Researcher: The target is 50S ribosomal protein L7ae from a Bacillota bacterium: MDDRLLQFLGIAWRARAMIVGEYPCLSAIRAGRGSLLILAQDASANTADRLQAAANYRSIPCIVTRSKAQLGRAIGQNQRVALLVTDRNFARKLEELARE

The starting minibinder is: DSKSKEPFAVLATLESNNIKVVIARERNSDGSYTIYIAVTKEDKDGEKDITLTELKLPDDVTDEKEKEKVKKKIRKVLKDHPDIAEAIIEKLFA

Where do they meet?

Modeller: Four binder strands cover a largely helical site, where the target's hydrophobic Phe8, Ile11, Ala15 and Phe90 lie alongside its positively charged Arg4, Arg14, Arg16 and Lys93. All structures and binding outcomes here are predictions, with no measurements behind them.

Researcher: Call the best design so far the reference. Does V10A with K20I and V22S weaken binding, as my colleague thinks?

Modeller: Yes, predicted binding is far weaker. Binder Ala10 only grazes target Arg14, Ile20 loses lysine's hydrogen bond to that arginine's backbone, and Ser22 gives up valine's packing against target Ala15. Any of these losses could contribute.

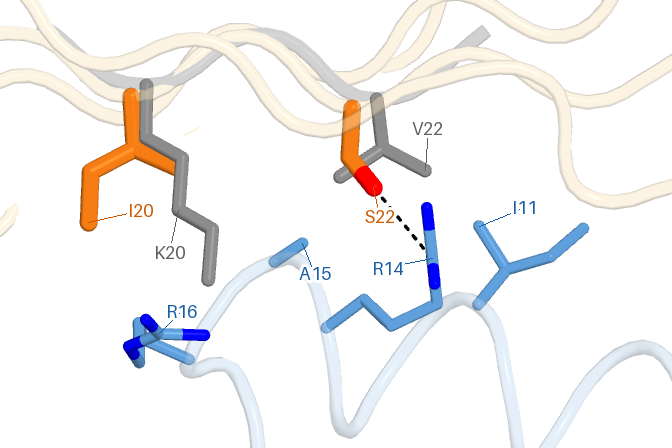
K20I and V22S (old side chains gray, new orange) beside target Ile11, Arg14, Ala15 and Arg16 (blue). These views use one predicted model apiece and draw its polar contacts as dashes; only those that persist from model to model count as bonds in the text.

Researcher: Which direction does binding move with F8T?

Modeller: Downward, in the prediction. On the binder's first strand, phenylalanine rests against target Gln7, Phe8 and Ile11. Threonine makes only a backbone hydrogen bond to Gln7, and is probably too small to cover this patch.

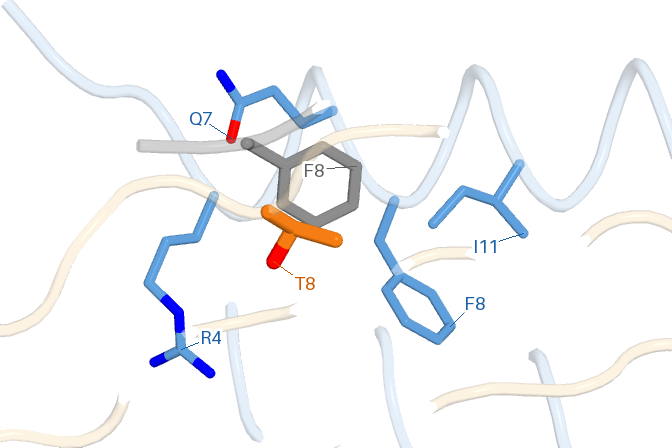
F8T beside target Arg4, Gln7, Phe8 and Ile11.

Researcher: Should P7A with T13E and S29K be considered a gain-of-binding variant?

Modeller: Yes, it gains predicted binding and becomes the reference. Binder Glu13 turns a hydrogen bond with target Arg14 into a salt bridge. Two previously unengaged binder loop positions join in: Ala7 touches target Asp2 and Arg4, with a backbone hydrogen bond to Asp2, while Lys29 brushes target Arg4 and Glu100. No mutation can be credited alone.

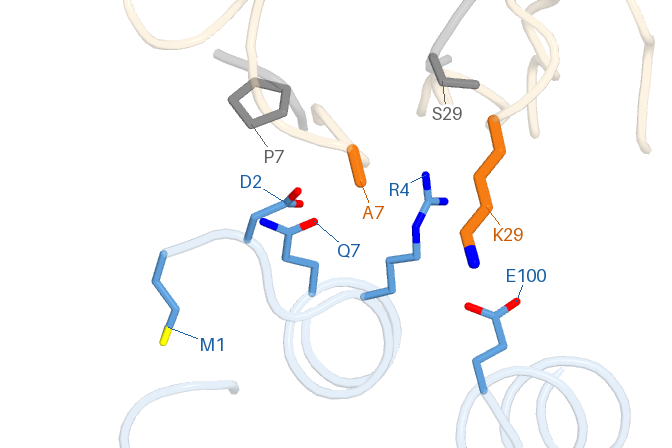
P7A and S29K beside target Asp2, Arg4, Gln7 and Glu100.

Researcher: Is my colleague right that I23V binds more poorly than this reference?

Modeller: Yes, modelled binding falls. Neither side chain at this second-strand position steadily touches the target, and binder Leu52 even gains packing against target Phe8. The contacts don't explain the loss.

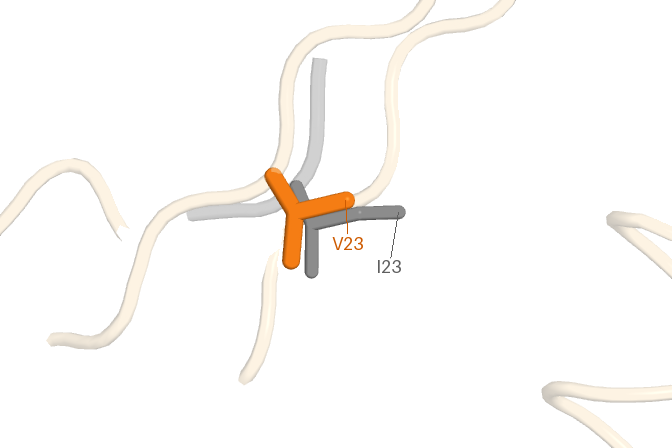
I23V, with no target residue close enough to draw.

Researcher: Which way does binding go with E13K?

Modeller: Sharply downward, as computed. The binder's salt bridge to target Arg14 gives way to neighbouring positive charges, which presumably repel. Binder Lys20 also loses its bond to that arginine's backbone, and binder Ala24 leaves target Ile11.

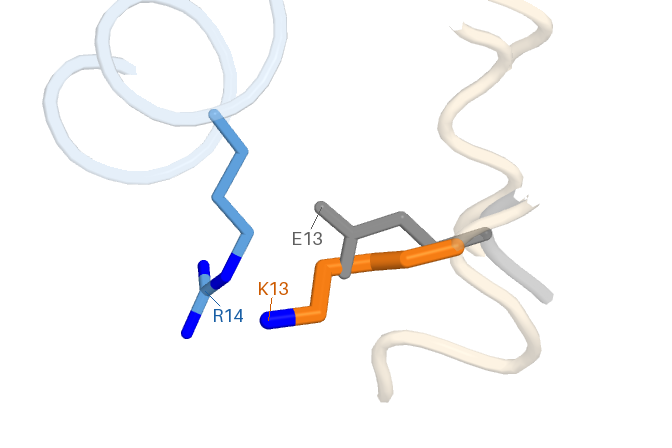
E13K beside target Arg14.

Researcher: Does combining E6H, F8H and L52I gain binding?

Modeller: No, the predicted loss is large. Binder His8 keeps none of phenylalanine's contacts. Binder loop residue 6, formerly skimming target Asp2 and Gln7, now meets Leu6 and Ala74, suggesting a shifted pose. Binder Ile52 keeps target Phe90 but loses Asn89, and binder Ala38 loses Phe90.

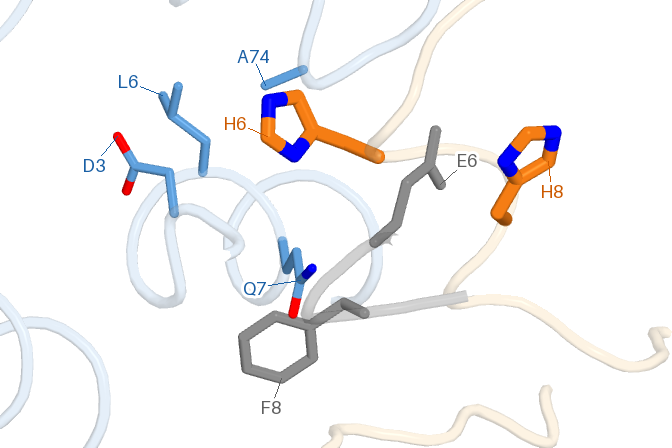
F8H and E6H near target Asp3, Leu6, Gln7 and Ala74, with the old binder superimposed on the new pose.

Researcher: Would you side with my colleague that A38K weakens binding?

Modeller: Yes, it is expected to bind far more weakly. The binder's third-strand alanine sits against target Phe90, whereas the lysine variant cannot be placed reliably. A long, charged side chain probably doesn't fit that hydrophobic spot.

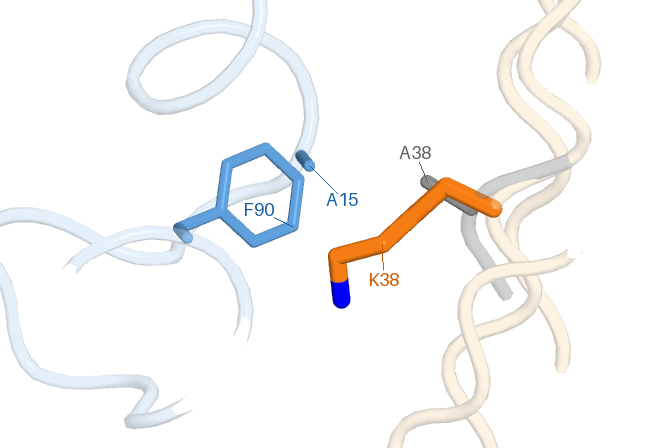
A38K beside target Ala15 and Phe90.

Researcher: Where does E26R take binding?

Modeller: Far downward, in the model. Binder Glu26, on the second strand, forms salt bridges with target Arg4 and Lys93. Arginine instead pairs with target Asp2 and hydrogen-bonds to Gln7, but brings positive charge near Arg4. Some packing against target Phe8 and Phe90 also goes, and the new contacts apparently cannot compensate.

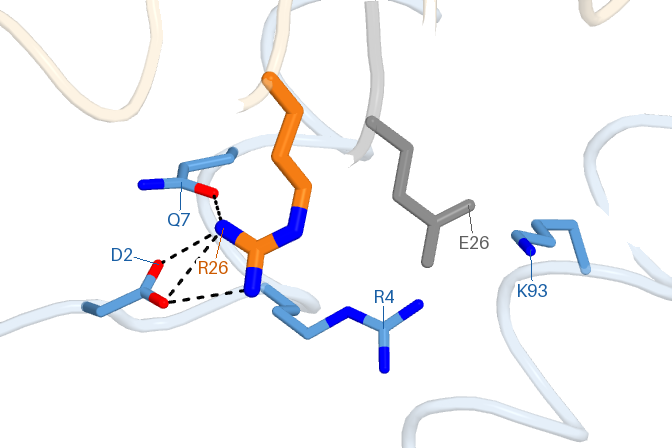
E26R beside target Asp2, Arg4, Gln7 and Lys93.

Researcher: Is E13R with E15Q and L52A a gain-of-binding variant?

Modeller: No, predicted binding drops steeply. The mutations remove the acids pairing with target Arg14 and Arg16, and shorten the leucine lying against target Asn89 and Phe90. The resulting pose is too uncertain to describe new contacts.

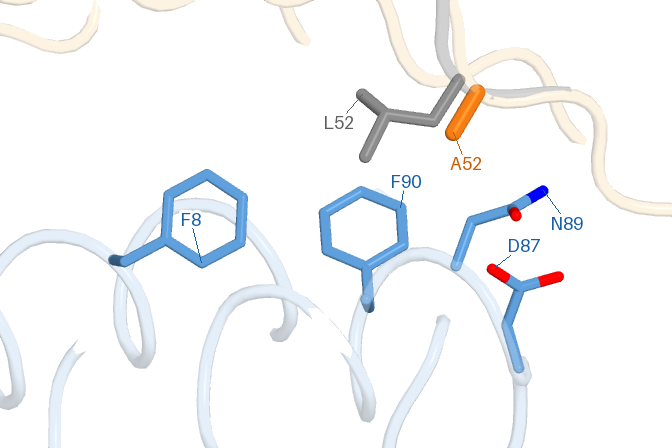
L52A near target Phe8, Asp87, Asn89 and Phe90, with the variant superimposed on the earlier pose.

Researcher: Does E13W with E15D and K48Q bind more poorly, as my colleague suspects?

Modeller: Yes, much more poorly by prediction. Binder Asp15 and Gln48 preserve contacts with target Arg16, which binder Thr40 now touches too. But binder Trp13 cannot form the salt bridge to target Arg14, and binder Val10 loses its packing there, so a looser hold on Arg14 is a plausible cause.

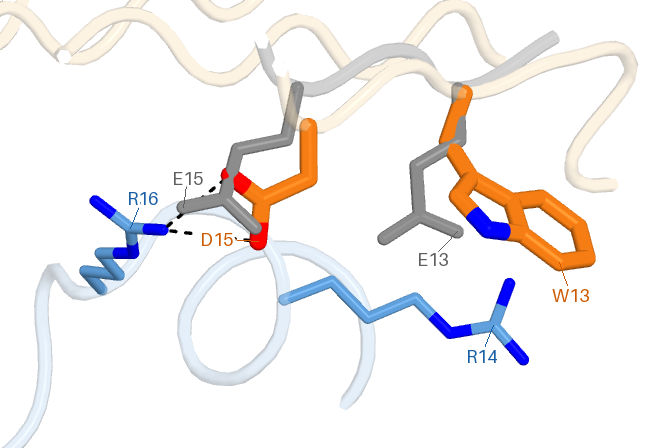
E15D and E13W beside target Arg14 and Arg16.

Researcher: Which direction does binding move with A7E, E15W and K48Y?

Modeller: Downward, as modelled. Binder Glu7 trades alanine's contacts for a like charge near target Asp2. Binder Trp15 forfeits the salt bridge to target Arg16, though binder Tyr48 still touches that arginine. Either change around these charged residues could hurt.

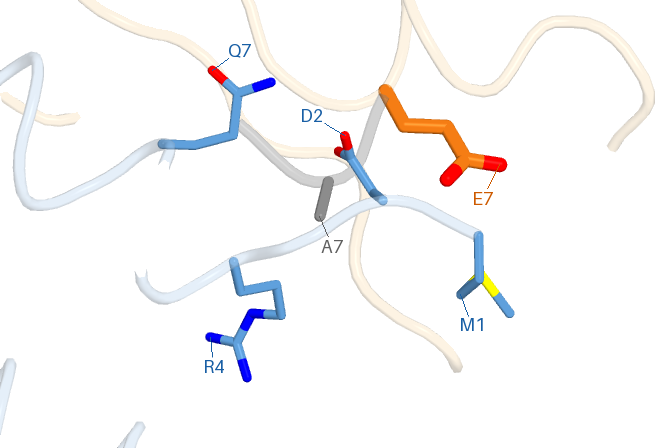
A7E beside target Met1, Asp2, Arg4 and Gln7.

Researcher: Should F8M count as a gain?

Modeller: No, it loses predicted binding. Methionine retains packing with target Gln7, Phe8 and Ile11, but lacks phenylalanine's reach to Arg4 and Leu97 and the backbone hydrogen bond to Gln7. The ring's shape seems to matter beyond hydrophobicity.

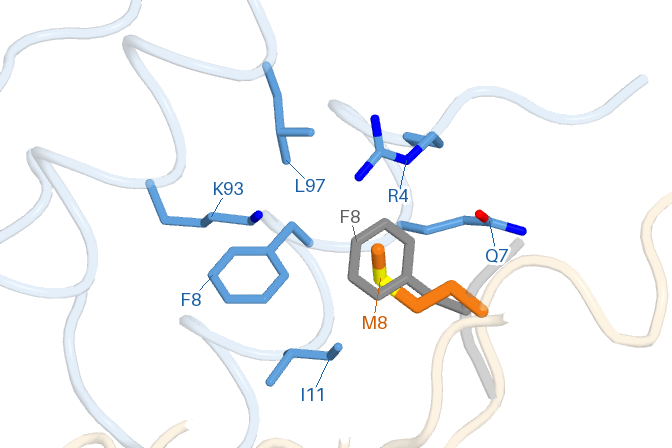
F8M beside target Arg4, Gln7, Phe8, Ile11, Lys93 and Leu97.

Researcher: Is T40R weaker than the reference, as my colleague believes?

Modeller: Yes, computed binding is far weaker. On the binder's third strand, threonine hydrogen-bonds to the backbone of target Ala15. Arginine bonds to the backbone of target Arg16 instead, while binder Lys48 loses contact with that residue. Extra bulk and positive charge probably suit this spot poorly.

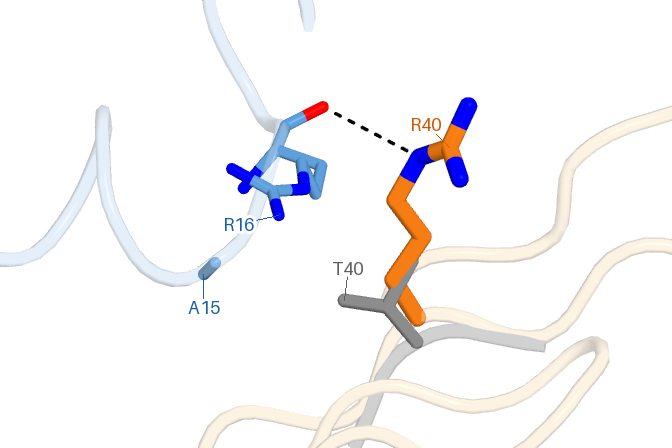
T40R beside target Ala15 and Arg16.

Researcher: How does binding move with E13F, A24S and E26Q?

Modeller: Steeply downward, by prediction. Binder Ser24 still touches target Ile11, but the salt bridges to target Arg14, Arg4 and Lys93 vanish. Binder Phe13 finds no steady partner, and binder Gln26 hydrogen-bonds to target Arg4 and Gln7, seemingly a poor exchange for charge pairing.

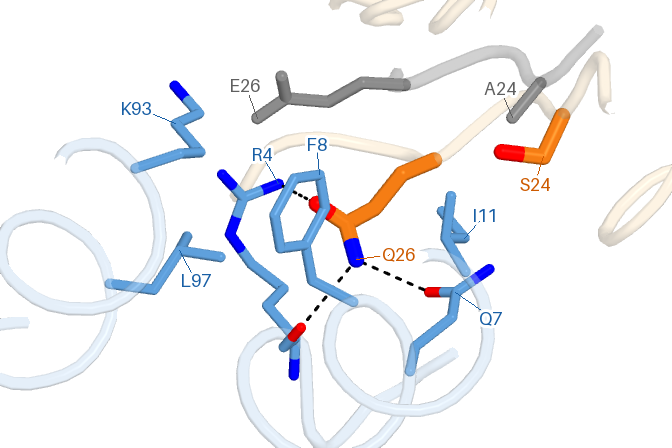
E26Q and A24S beside target Arg4, Gln7, Ile11 and Lys93.

Researcher: Should Y36F be considered a gain-of-binding variant?

Modeller: Yes, it gains predicted binding and becomes the reference. The binder's third-strand ring stays against target Phe8 and, without its hydroxyl, packs against target Lys93 instead of hydrogen-bonding to it. Binder Phe8 now reaches that lysine too. Nonpolar contact, perhaps along the lysine's carbon chain, appears preferable here.

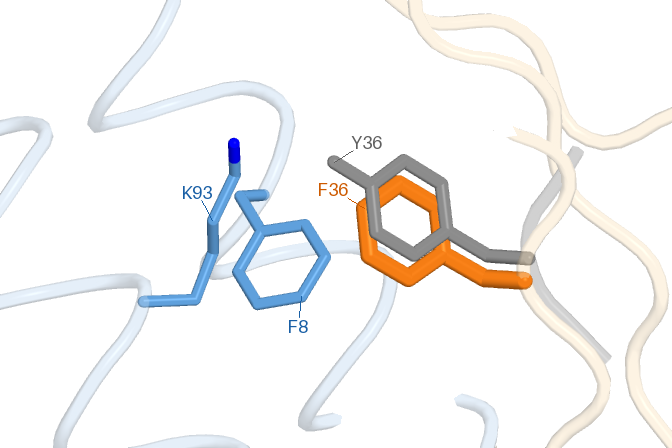
Y36F beside target Phe8 and Lys93.

Researcher: Is my colleague right that L55V binds more poorly?

Modeller: No, predicted binding is comparable, so the reference stays. Neither leucine nor valine at this fourth-strand position makes lasting contact with the target.

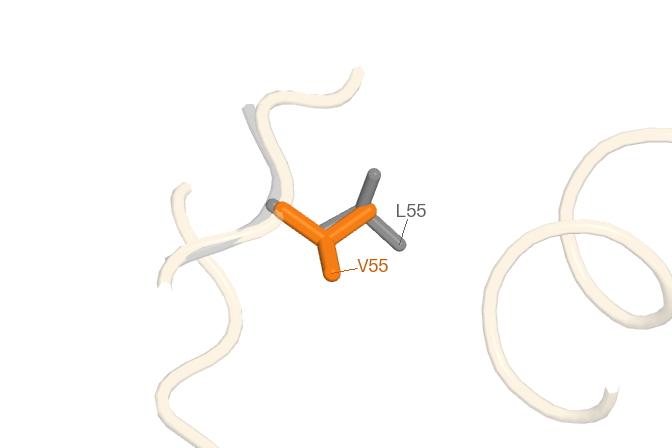
L55V, with no target residue near enough to show.

Researcher: Which way does binding go with D1S?

Modeller: Nowhere; it stays about flat in the model, and the mutation isn't kept. The binder's first residue lies in a loop, without a steady target partner in either form.

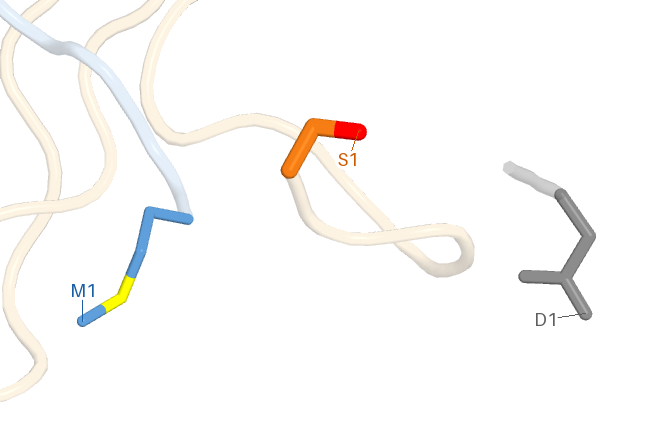
D1S near target Met1, with the old binder superimposed on the new pose.

Researcher: Does S16I gain binding?

Modeller: No, the predicted effect is neutral, and the reference stands. Neither serine nor isoleucine engages the target from this first-strand position, so the added hydrophobic surface seems to go unused.

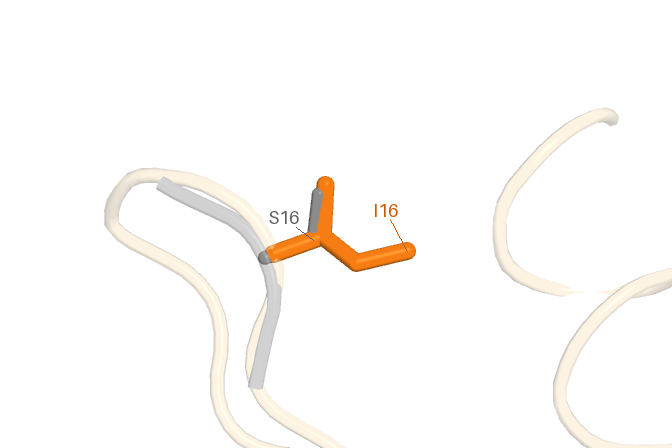
S16I, with no target residue close enough to draw.

Researcher: Which design is best overall?

Modeller: The one carrying P7A, T13E, S29K and Y36F, with a confidently modelled interface and far better predicted binding than the start: DSKSKEAFAVLAELESNNIKVVIARERNKDGSYTIFIAVTKEDKDGEKDITLTELKLPDDVTDEKEKEKVKKKIRKVLKDHPDIAEAIIEKLFA

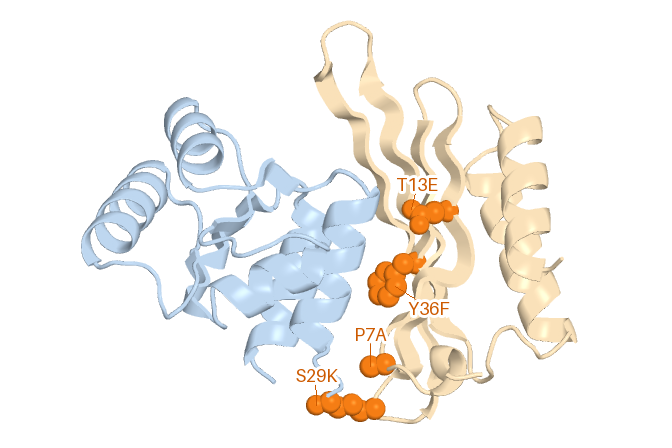
The final complex, with the target pale blue, the binder pale orange and side chains that differ from the start as orange spheres.

Researcher: What does this target want from a binder?

Modeller: The predictions favor hydrophobic packing supported by acidic partners for the target's positive charges. Phenylalanines at binder positions 8 and 36 cover target Phe8 and Lys93, while binder Ala38, Ile50 and Leu52 meet target Phe90. Binder Glu13 pairs with target Arg14, and binder Glu26 with target Arg4 and Lys93. Binder Thr40 supplies a short hydrogen-bonding side chain for the target's backbone.

The binder's Ala7, Val10, Glu15, Lys20, Val22, Ala24 and Lys29 also make contacts, but like Leu52 they change only in combinations, and Ile50 is never varied, so their individual worth is uncertain.

On the binder, the predictions argue against positive charge at 13 or 26, long basic side chains at 38 or 40, replacing Phe8, and shortening Ile23, even though it has no steady contact with the target.